# Fitting a minibinder to a Bacillaceae four-helix bundle

How do you cover a greasy surface when charges lie right beside it? Our target, a four-helix bundle protein from Bacillaceae, offers leucine, isoleucine, methionine and valine interspersed with lysine and arginine. Burying nonpolar groups generally pays, but stripping water from a charge is costly unless it finds a partner.

Here is the target: MERLKDLYLRDVRRTTVYEKAIQLVVEVKEFTETLPWEEKDVIKNQIWKSITSVSANLSEGNGQMYYKKELQFLNIALGSAAETQTWFEISYRCGYIDEKTFENFDERLIEIRRMIIGMMKKIVQK

And here is the starting 88-residue minibinder: SEEAIRRFLLALLDIMEGANPRQEAEVARRMRDFLEKLDDDDDDDDDDDLEDFFGDSADSFADFFAELAPYASADQISLLADSFADLS

Co-folded model of the target and the binder:
């Protein structure tokens, strides 16, 4: 039931999924800061909260001693990525962002979700 | 059993790969609830906790399985339903 992870040094910053999540956080922040969307500040705050939650939970999961605990944080990261896609879709349908911007961020979030799911599958299969 | 739990989680994860964000958020919420029940720290019998969880949620899972049908294959839904029945 409770499997210990390897105790030798692990660095989440060397993982591909973490790098892609952090790069996406930086680009989302730069994009939203350049836009005069004062009436849309609620949506921008929600995007910021959910996108940063992806990388934060990847890091917390990596730091857990037990794989069962890592699954819990990976699941939170997975849900946060899906939530971010929803806020971008709302923004697109409300006309706040164009189709190219929506598709760019949406595709990258799909990639991150697939990587997280792959990590979770590996843990569950062991 | 541990095997039934593993099959249930793998079936959910397989379906999540094809889900739209709204459907994935619903699956993630249910997976969180399930994982929290598995992680009870008082050494309780997992069957007792899971029986209460699934018994109270049976209609909700039936609605959930129906919402998965547009994007999950019949094989995927069948595996999920079989593993759910083994746990409940």
């Amino acid at each position: 039931m409770e499997r210990l992870k390897d105790l030798y040094l692990r660095d989440v910053r060397r993982t591909t999924v973490y790098e892609k999540a952090i790069q996406l956080v930086v680009e989302v922040k730069e994009f939203t800061e350049t836009l005069p969307w004062e009436e849309k500040d609620v949506i921008k705050n929600q995007i910021w909260k959910s996108i940063t939650s992806v990388s934060a939970n990847l890091s917390e999961g990596n730091g857990q001693m037990y794989y069962k605990k890592e699954l819990q944080f990976l699941n939170i990261a997975l849900g946060s990525a899906a939530e971010t896609q929803t806020w971008f879709e709302i923004s697109y349908r409300c006309g706040y962002i164009d189709e190219k911007t929506f598709e760019n961020f949406d595709e990258r979030l799909i990639e991150i979700r697939r990587m997280i799911i792959g990590m979770m599958k590996k843990i569950v299969q062991k | 059993s541990e095997e039934a739990i593993r099959r249930f989680l793998l079936a959910l994860l397989d379906i999540m790969e094809g889900a739209n964000p709204r459907q994935e958020a619903e699956v993630a919420r249910r997976m969180r609830d399930f994982l929290e029940k598995l992680d009870d720290d008082d050494d309780d019998d997992d069957d007792d906790d899971l029986e209460d969880f699934f018994g109270d949620s049976a209609d909700s899972f039936a609605d959930f399985f129906a919402e998965l049908a547009p994007y999950a294959s019949a094989d995927q839904i069948s595996l999920l339903a079989d593993s759910f029945a083994d746990l409940s």

Nothing here rests on a binding experiment; every structure and effect is predicted.

The binder's first helix lies along the target's Ile117, Met120, Lys121 and Val124. Its second runs from the target's Ala82 past Leu78 and Leu71 to Lys68 and Lys69. At each step, a script makes two substitutions in the best design so far, which we call the parent sequence.

## The two contact helices

We begin with L10N and L35R, which likely make the binder far looser than the parent sequence. Leu10 in helix 1 rests against the target's Lys121, Val124 and Gln125, and Leu35 in helix 2 against its Leu71 and Gln72. The variant has no reliable docked structure. Polar groups may be costly in these snug places, though we cannot separate the two substitutions.

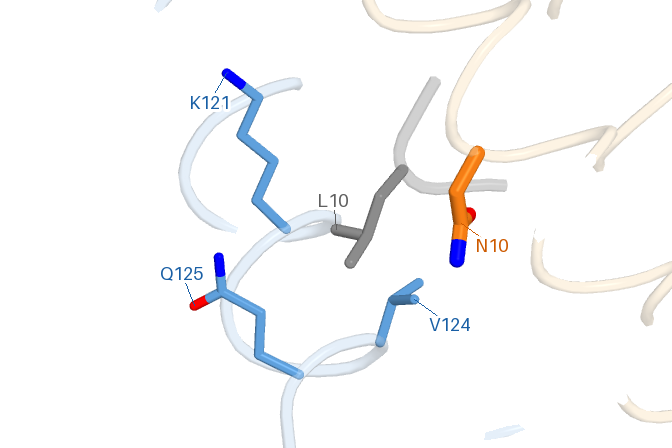
L10N is laid onto the parent's pose near target Lys121, Val124 and Gln125, with the old side chain gray, the new one orange and target residues blue. Each close-up shows one of several predicted models, with close polar atoms joined by dashes; the text goes by what most predictions agree on, which may be fewer bonds.

Relative to the parent sequence, L10F with E24R seems to strongly disfavor complex formation in the model. Again, no dependable pose emerges. The binder's Glu24, in helix 2, forms a salt bridge with target Arg113, so an arginine could turn attraction into repulsion. Phenylalanine may also be too broad for Leu10's place.

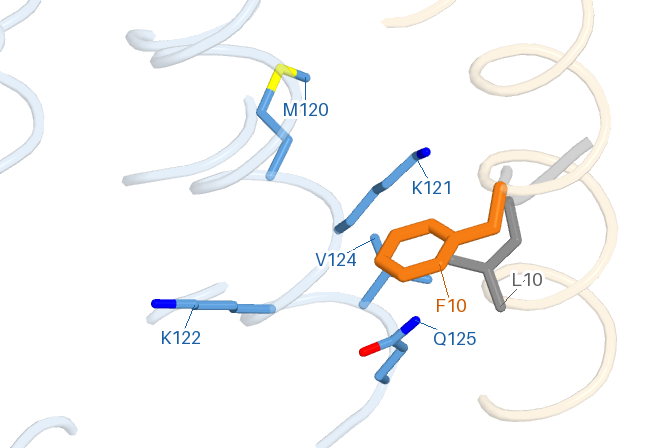
L10F is laid onto the parent's pose beside target Lys121, Val124 and Gln125.

Next come M16S and E36Q, and predicted binding improves greatly. Met16, late in helix 1, leans on target Leu78, whereas the serine meets Ile117. Glu36 in helix 2 only grazes target Gln72, and the glutamine has no lasting partner. Perhaps a smaller residue lets the helices settle, or losing a charge helps; the contacts alone don't explain so large a gain. This becomes the parent sequence.

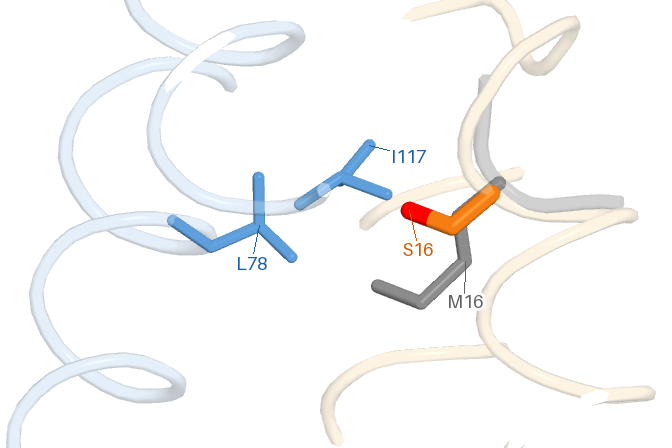
M16S is shown with target Leu78 and Ile117.

The binder with L13Y and P21Q should bind far less avidly than the parent sequence, according to the prediction. Leu13 nestles among the target's Ile117, Met120 and Lys121, while Pro21, at the start of helix 2, touches its Ala82 and Gln85. The variant cannot be placed with confidence. A tyrosine ring could crowd Leu13's site, and glutamine may contribute.

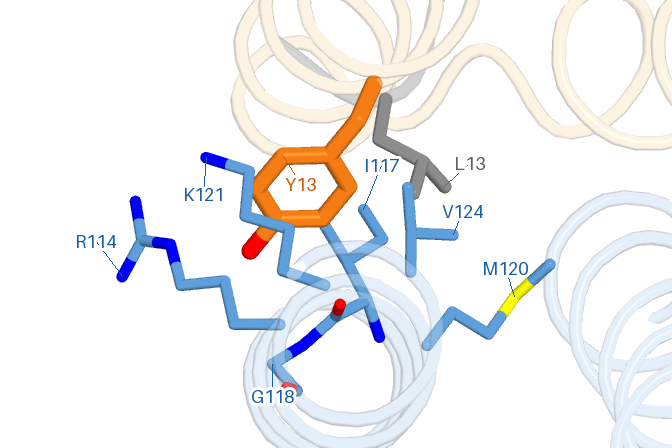
L13Y is laid onto the parent's pose among target Ile117, Met120 and Lys121.

For R6W with M31Q, the computed call is strongly unfavorable. Arg6 in helix 1 lies against target Val124 and hydrogen-bonds to its backbone, and Met31 in helix 2 packs against target Asn75. With no trustworthy new pose, we can only suspect that tryptophan lacks arginine's flexible reach, or that glutamine is too polar.

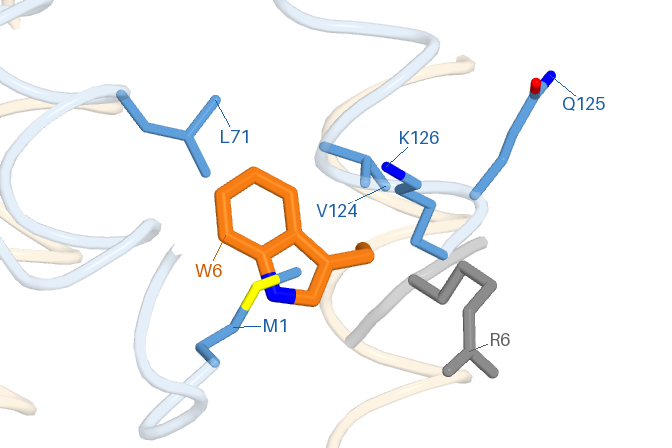
R6W is laid onto the parent's pose near target Val124 and Gln125.

## Along helix 2 and across to helix 1

E24L and D39E likely leave the binder neither tighter nor looser. Leu24 gives up the salt bridge to target Arg113 but still packs against that residue, Leu78 and Ala82. Glu39, at the far end of helix 2, keeps the salt bridge to target Lys69 and adds a hydrogen bond to Gln72. So Glu24's charge looks dispensable, unless Glu39 compensates. We keep the parent sequence.

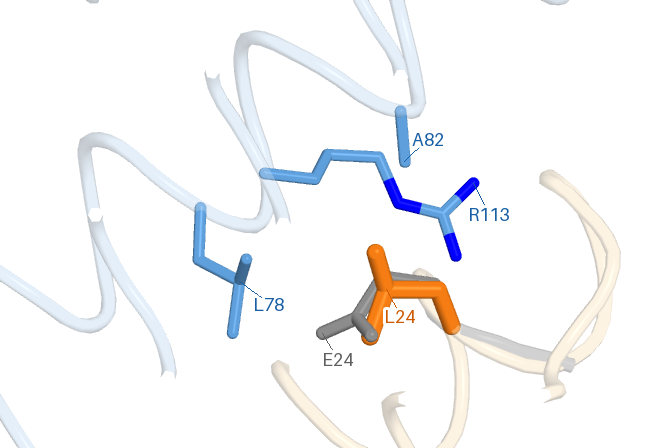
E24L is shown against target Leu78, Ala82 and Arg113.

S16A with D39V seems to leave predicted complex formation unaffected. Ala16 merely brushes the target's Arg113 and Ile117, and Val39 trades the Lys69 salt bridge for packing against Lys68. The binder's Gln36 gains a hydrogen bond to target Gln72, while its Leu38 swaps a backbone hydrogen bond to Lys68 for packing. These exchanges may cancel, and neither substitution is kept.

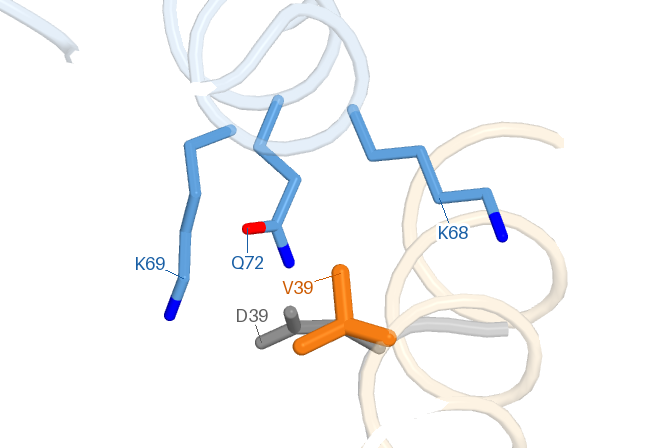
D39V is shown near target Lys68, Lys69 and Gln72.

Now take L13I and L38E: predicted binding worsens sharply. Glu38 keeps the backbone hydrogen bond to target Lys68, but Ile13 leaves Ile117 for Val124, and the whole pose shifts. The binder's Leu10 and Asp14 both lose hold of target Lys121. Isoleucine branches closer to the backbone than leucine, so shape may matter here, although Glu38's new charge could share the blame.

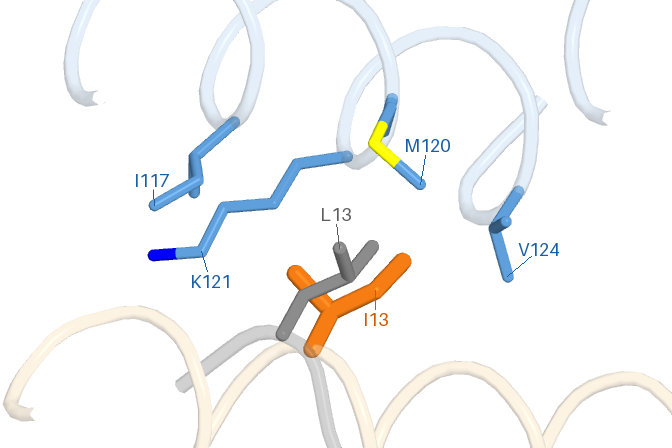
L13I is shown with target Ile117, Met120, Lys121 and Val124.

With L35W and D43Y, the binder is expected to bind less avidly than the parent sequence. Trp35 meets the same target residues as leucine, Leu71 and Gln72. Position 43, in the loop after helix 2, stays free of steady contact. The contacts leave the loss unexplained, but the extra bulk finds no new partner.

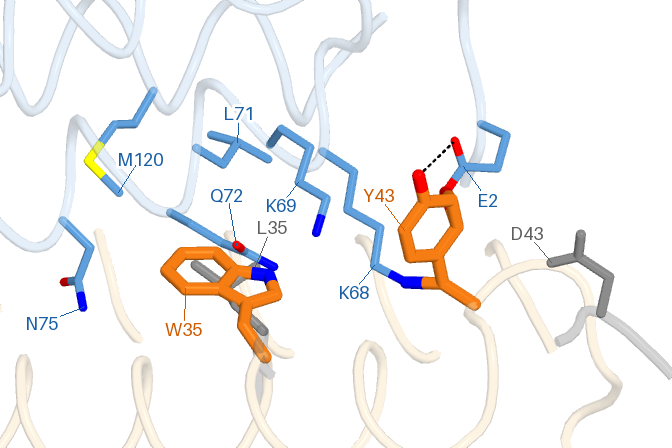
L35W and D43Y are shown with target residues including Lys68, Leu71 and Gln72.

On L9V with L13F, the predicted verdict is strongly unfavorable. No credible complex forms. Valine may fall short of target Val124, which Leu9 reaches from helix 1, and phenylalanine may fit poorly between the target's Ile117 and Met120.

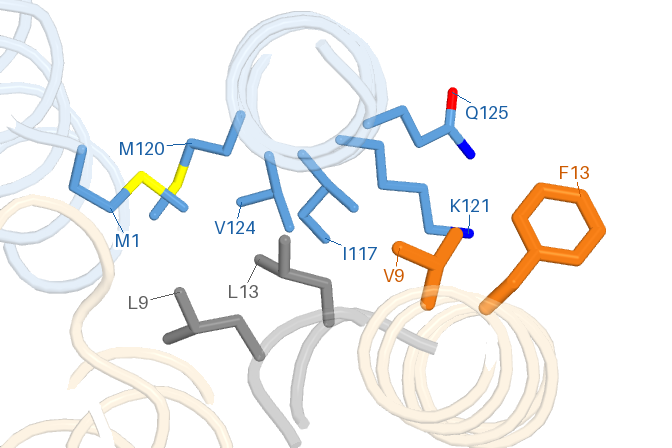
L13F and L9V are laid onto the parent's pose near target Ile117, Met120 and Val124.

K37V and D39V likely make the binder tighter than the parent sequence. Position 37 in helix 2 has no steady target contact before or after. Val39 replaces the Lys69 salt bridge with packing against the target's Lys68 and Gln72. The binder's Gln36 gains a hydrogen bond to Gln72, and Leu38 loses its own to Lys68. Removing a lysine near this positive patch might help, but D39V previously came with S16A, so neither substitution is isolated. We carry both forward.

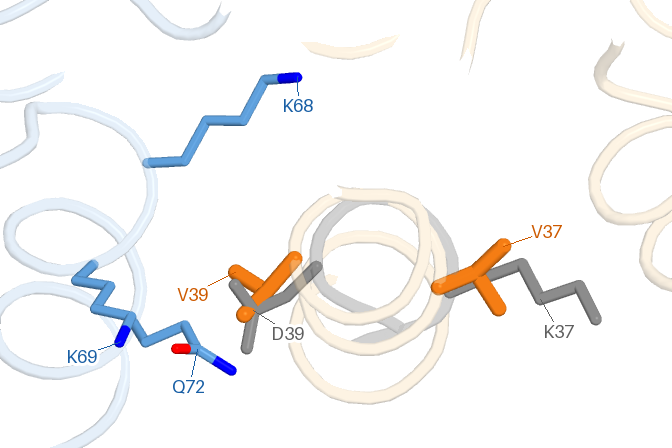
D39V and K37V are shown near target Lys68, Lys69 and Gln72.

## Around the turn between the helices

In the model, A25Q with L79E seems to leave complex formation as it is. Gln25 reaches from helix 2 to pack against the target's Ala82 and Glu83 and hydrogen-bond to Thr86, where alanine had no steady partner. The binder's position 79, in helix 4, stays out of contact. Exposed hydrogen bonds compete with water, which may explain the lack of gain. The parent sequence stands.

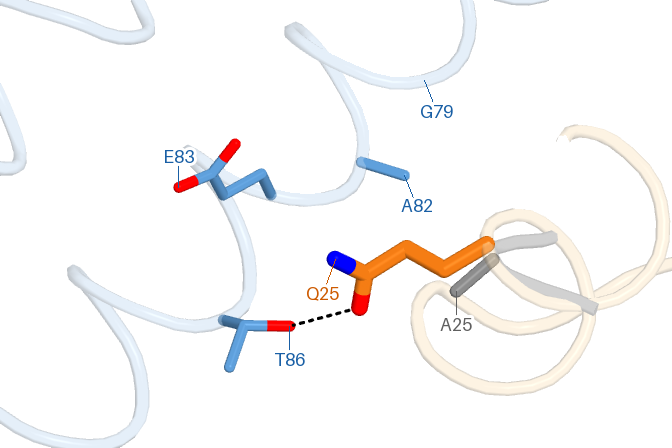
A25Q is shown with target Ala82, Glu83 and Thr86.

We turn to E17D and P21A, and predicted binding holds. Asp17, at the end of helix 1, keeps the salt bridge to target Lys121 and touches Ile117, although the binder's Asp14 loses its bridge to that lysine. Ala21 covers the target's Ala82 and Gln85 as proline does, suggesting that a compact side chain suffices. Neither substitution is adopted.

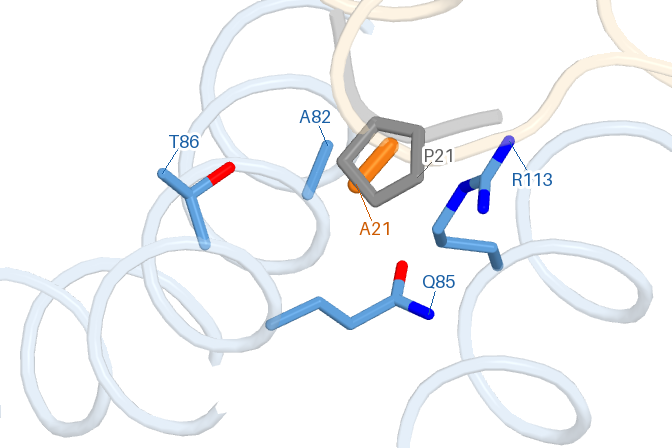
P21A is shown near target Ala82 and Gln85.

The binder with R6A and M31D is predicted to bind far less avidly than the parent sequence, and its placement becomes uncertain. Alanine probably cannot reproduce Arg6's reach to target Val124, and aspartate puts a charge where methionine packs against target Asn75. These positions again change together, so either could be responsible.

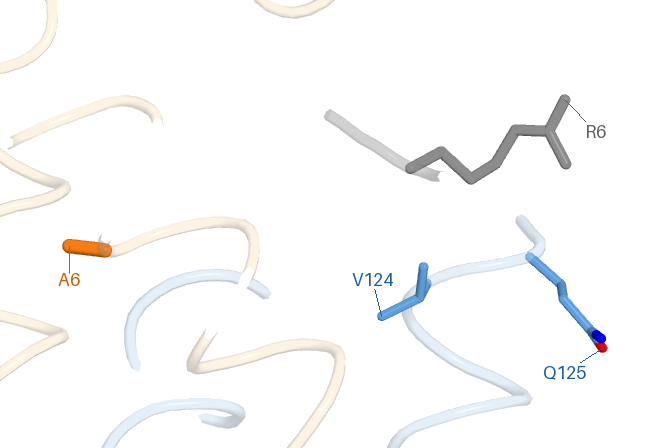
R6A is laid onto the parent's pose beside target Val124 and Gln125.

For L13A with A19V, the computed call is strongly unfavorable. There is no convincing pose. Alanine would likely leave a gap beside the target's Ile117 and Met120. Valine might also strain the turn, where Ala19's backbone hydrogen-bonds to target Arg113. Larger, smaller and differently branched replacements for Leu13 have all fared badly, always alongside another substitution.

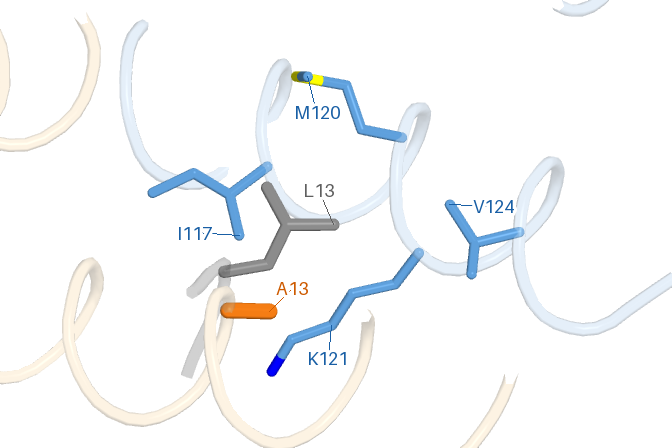
L13A is laid onto the parent's pose among target Ile117, Met120 and Lys121.

## The acidic loop and the polar rim

D42G and D49A likely give a tighter binder than the parent sequence. Asp42, in the loop after helix 2, sits near the like charge of target Glu2; glycine just skims Glu2 and Lys68. The binder's Leu38 regains its backbone hydrogen bond to Lys68. Relief of repulsion is plausible, though D49A, out of contact in helix 3, may contribute. Both join the parent sequence.

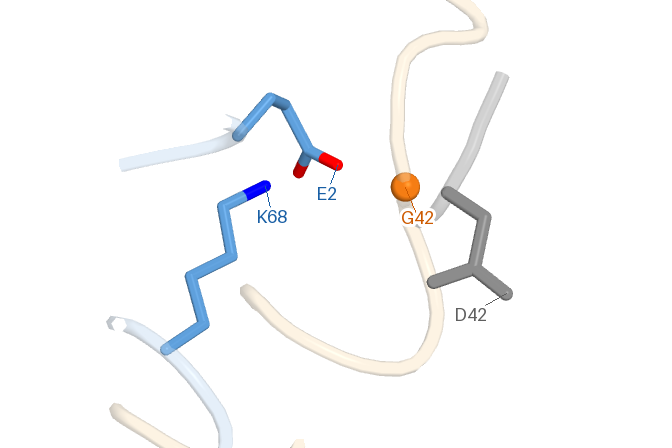
D42G is shown near target Glu2 and Lys68.

E17D with R32G seems to disfavor complex formation in the prediction. Asp17 preserves the contacts with target Ile117 and Lys121. Position 32 only grazes target Asn75 either way, and the binder's Leu35 now packs there too. The contacts don't account for the loss. Since E17D was tolerated earlier, we might suspect that glycine destabilizes helix 2.

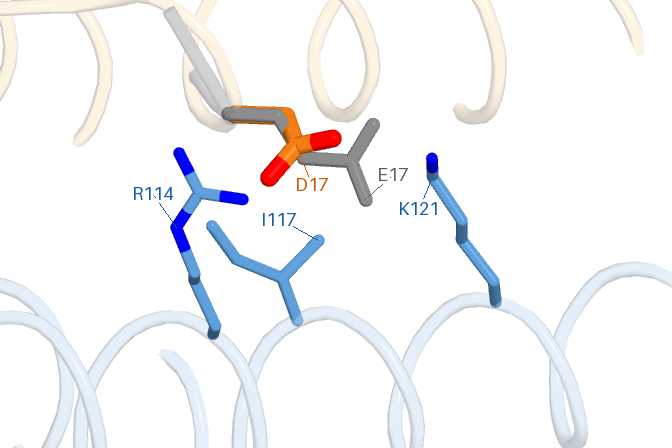
E17D is shown with target Ile117 and Lys121.

Consider D14N and A25Q: predicted binding holds steady. Asn14 hydrogen-bonds to target Lys121 in place of a salt bridge, and Gln25 again reaches Ala82, Glu83 and Thr86. The binder's Glu2 picks up the target's Tyr67 and Lys68, and Arg6 also meets Tyr67. Meanwhile Leu10 loses target Val124, Leu13 loses Ile117 and Leu38 loses its bond to Lys68. Gains and losses apparently balance, and we keep the parent sequence.

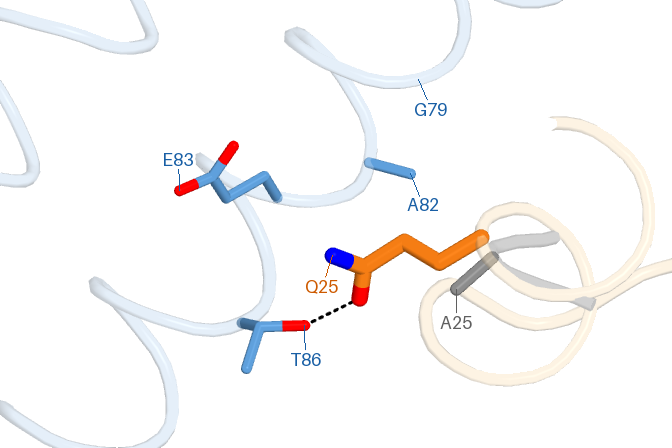
A25Q is shown beside target Ala82, Glu83 and Thr86.

With D14Q and S16G, the binder should bind less avidly than the parent sequence in the model. Gln14 gives up the salt bridge and scarcely reaches target Lys121. Gly16 exchanges serine's light contacts for a backbone hydrogen bond to target Arg113. Unlike asparagine, glutamine fails to engage the lysine, and glycine may loosen helix 1; either could explain the decline.

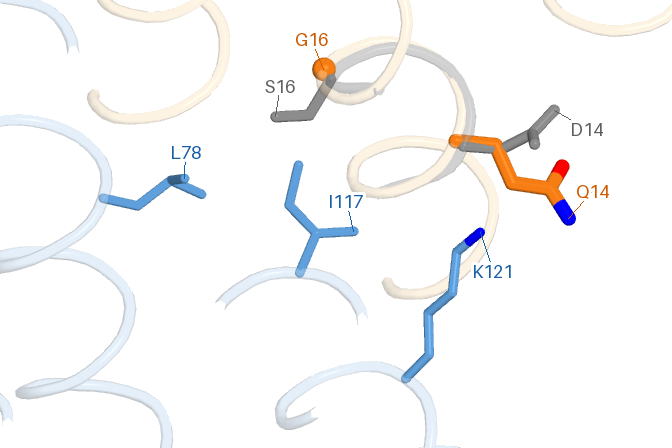
S16G and D14Q are shown with target Leu78, Ile117 and Lys121.

## What this target wants

The best design carries M16S, E36Q, K37V, D39V, D42G and D49A. It is predicted to bind far better than the starting design, with a confidently modelled interface.

Its sequence is: SEEAIRRFLLALLDISEGANPRQEAEVARRMRDFLQVLVDDGDDDDDDALEDFFGDSADSFADFFAELAPYASADQISLLADSFADLS

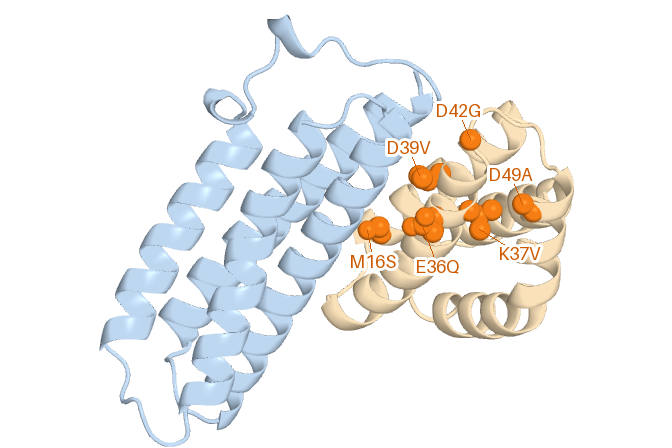
The final complex shows the target in pale blue, the binder in pale orange and the side chains that differ from the start as orange spheres.

Because substitutions come in pairs, our lessons are inferences. The predictions favor leucines at binder positions 9, 10 and 13, covering the target's stretch from Ile117 to Gln125, with Leu13 looking especially particular about shape. They favor keeping Arg6 against target Val124, Met31 against Asn75, and Leu35 against Leu71 and Gln72.

Around this core, they favor short polar or acidic partners for target Lys121 at binder position 14, an acid at 17, serine or alanine at 16, and a compact residue at 21. Position 24 accepts glutamate or leucine beside target Arg113. Near the target's Lys68, Lys69 and Gln72, the favored combination is uncharged: Gln36, Val37 and Val39, with Gly42 facing target Glu2.

What the predictions discourage is aromatic bulk or new polarity at the packed positions, glycine within the contact helices, and like charges facing each other across the interface.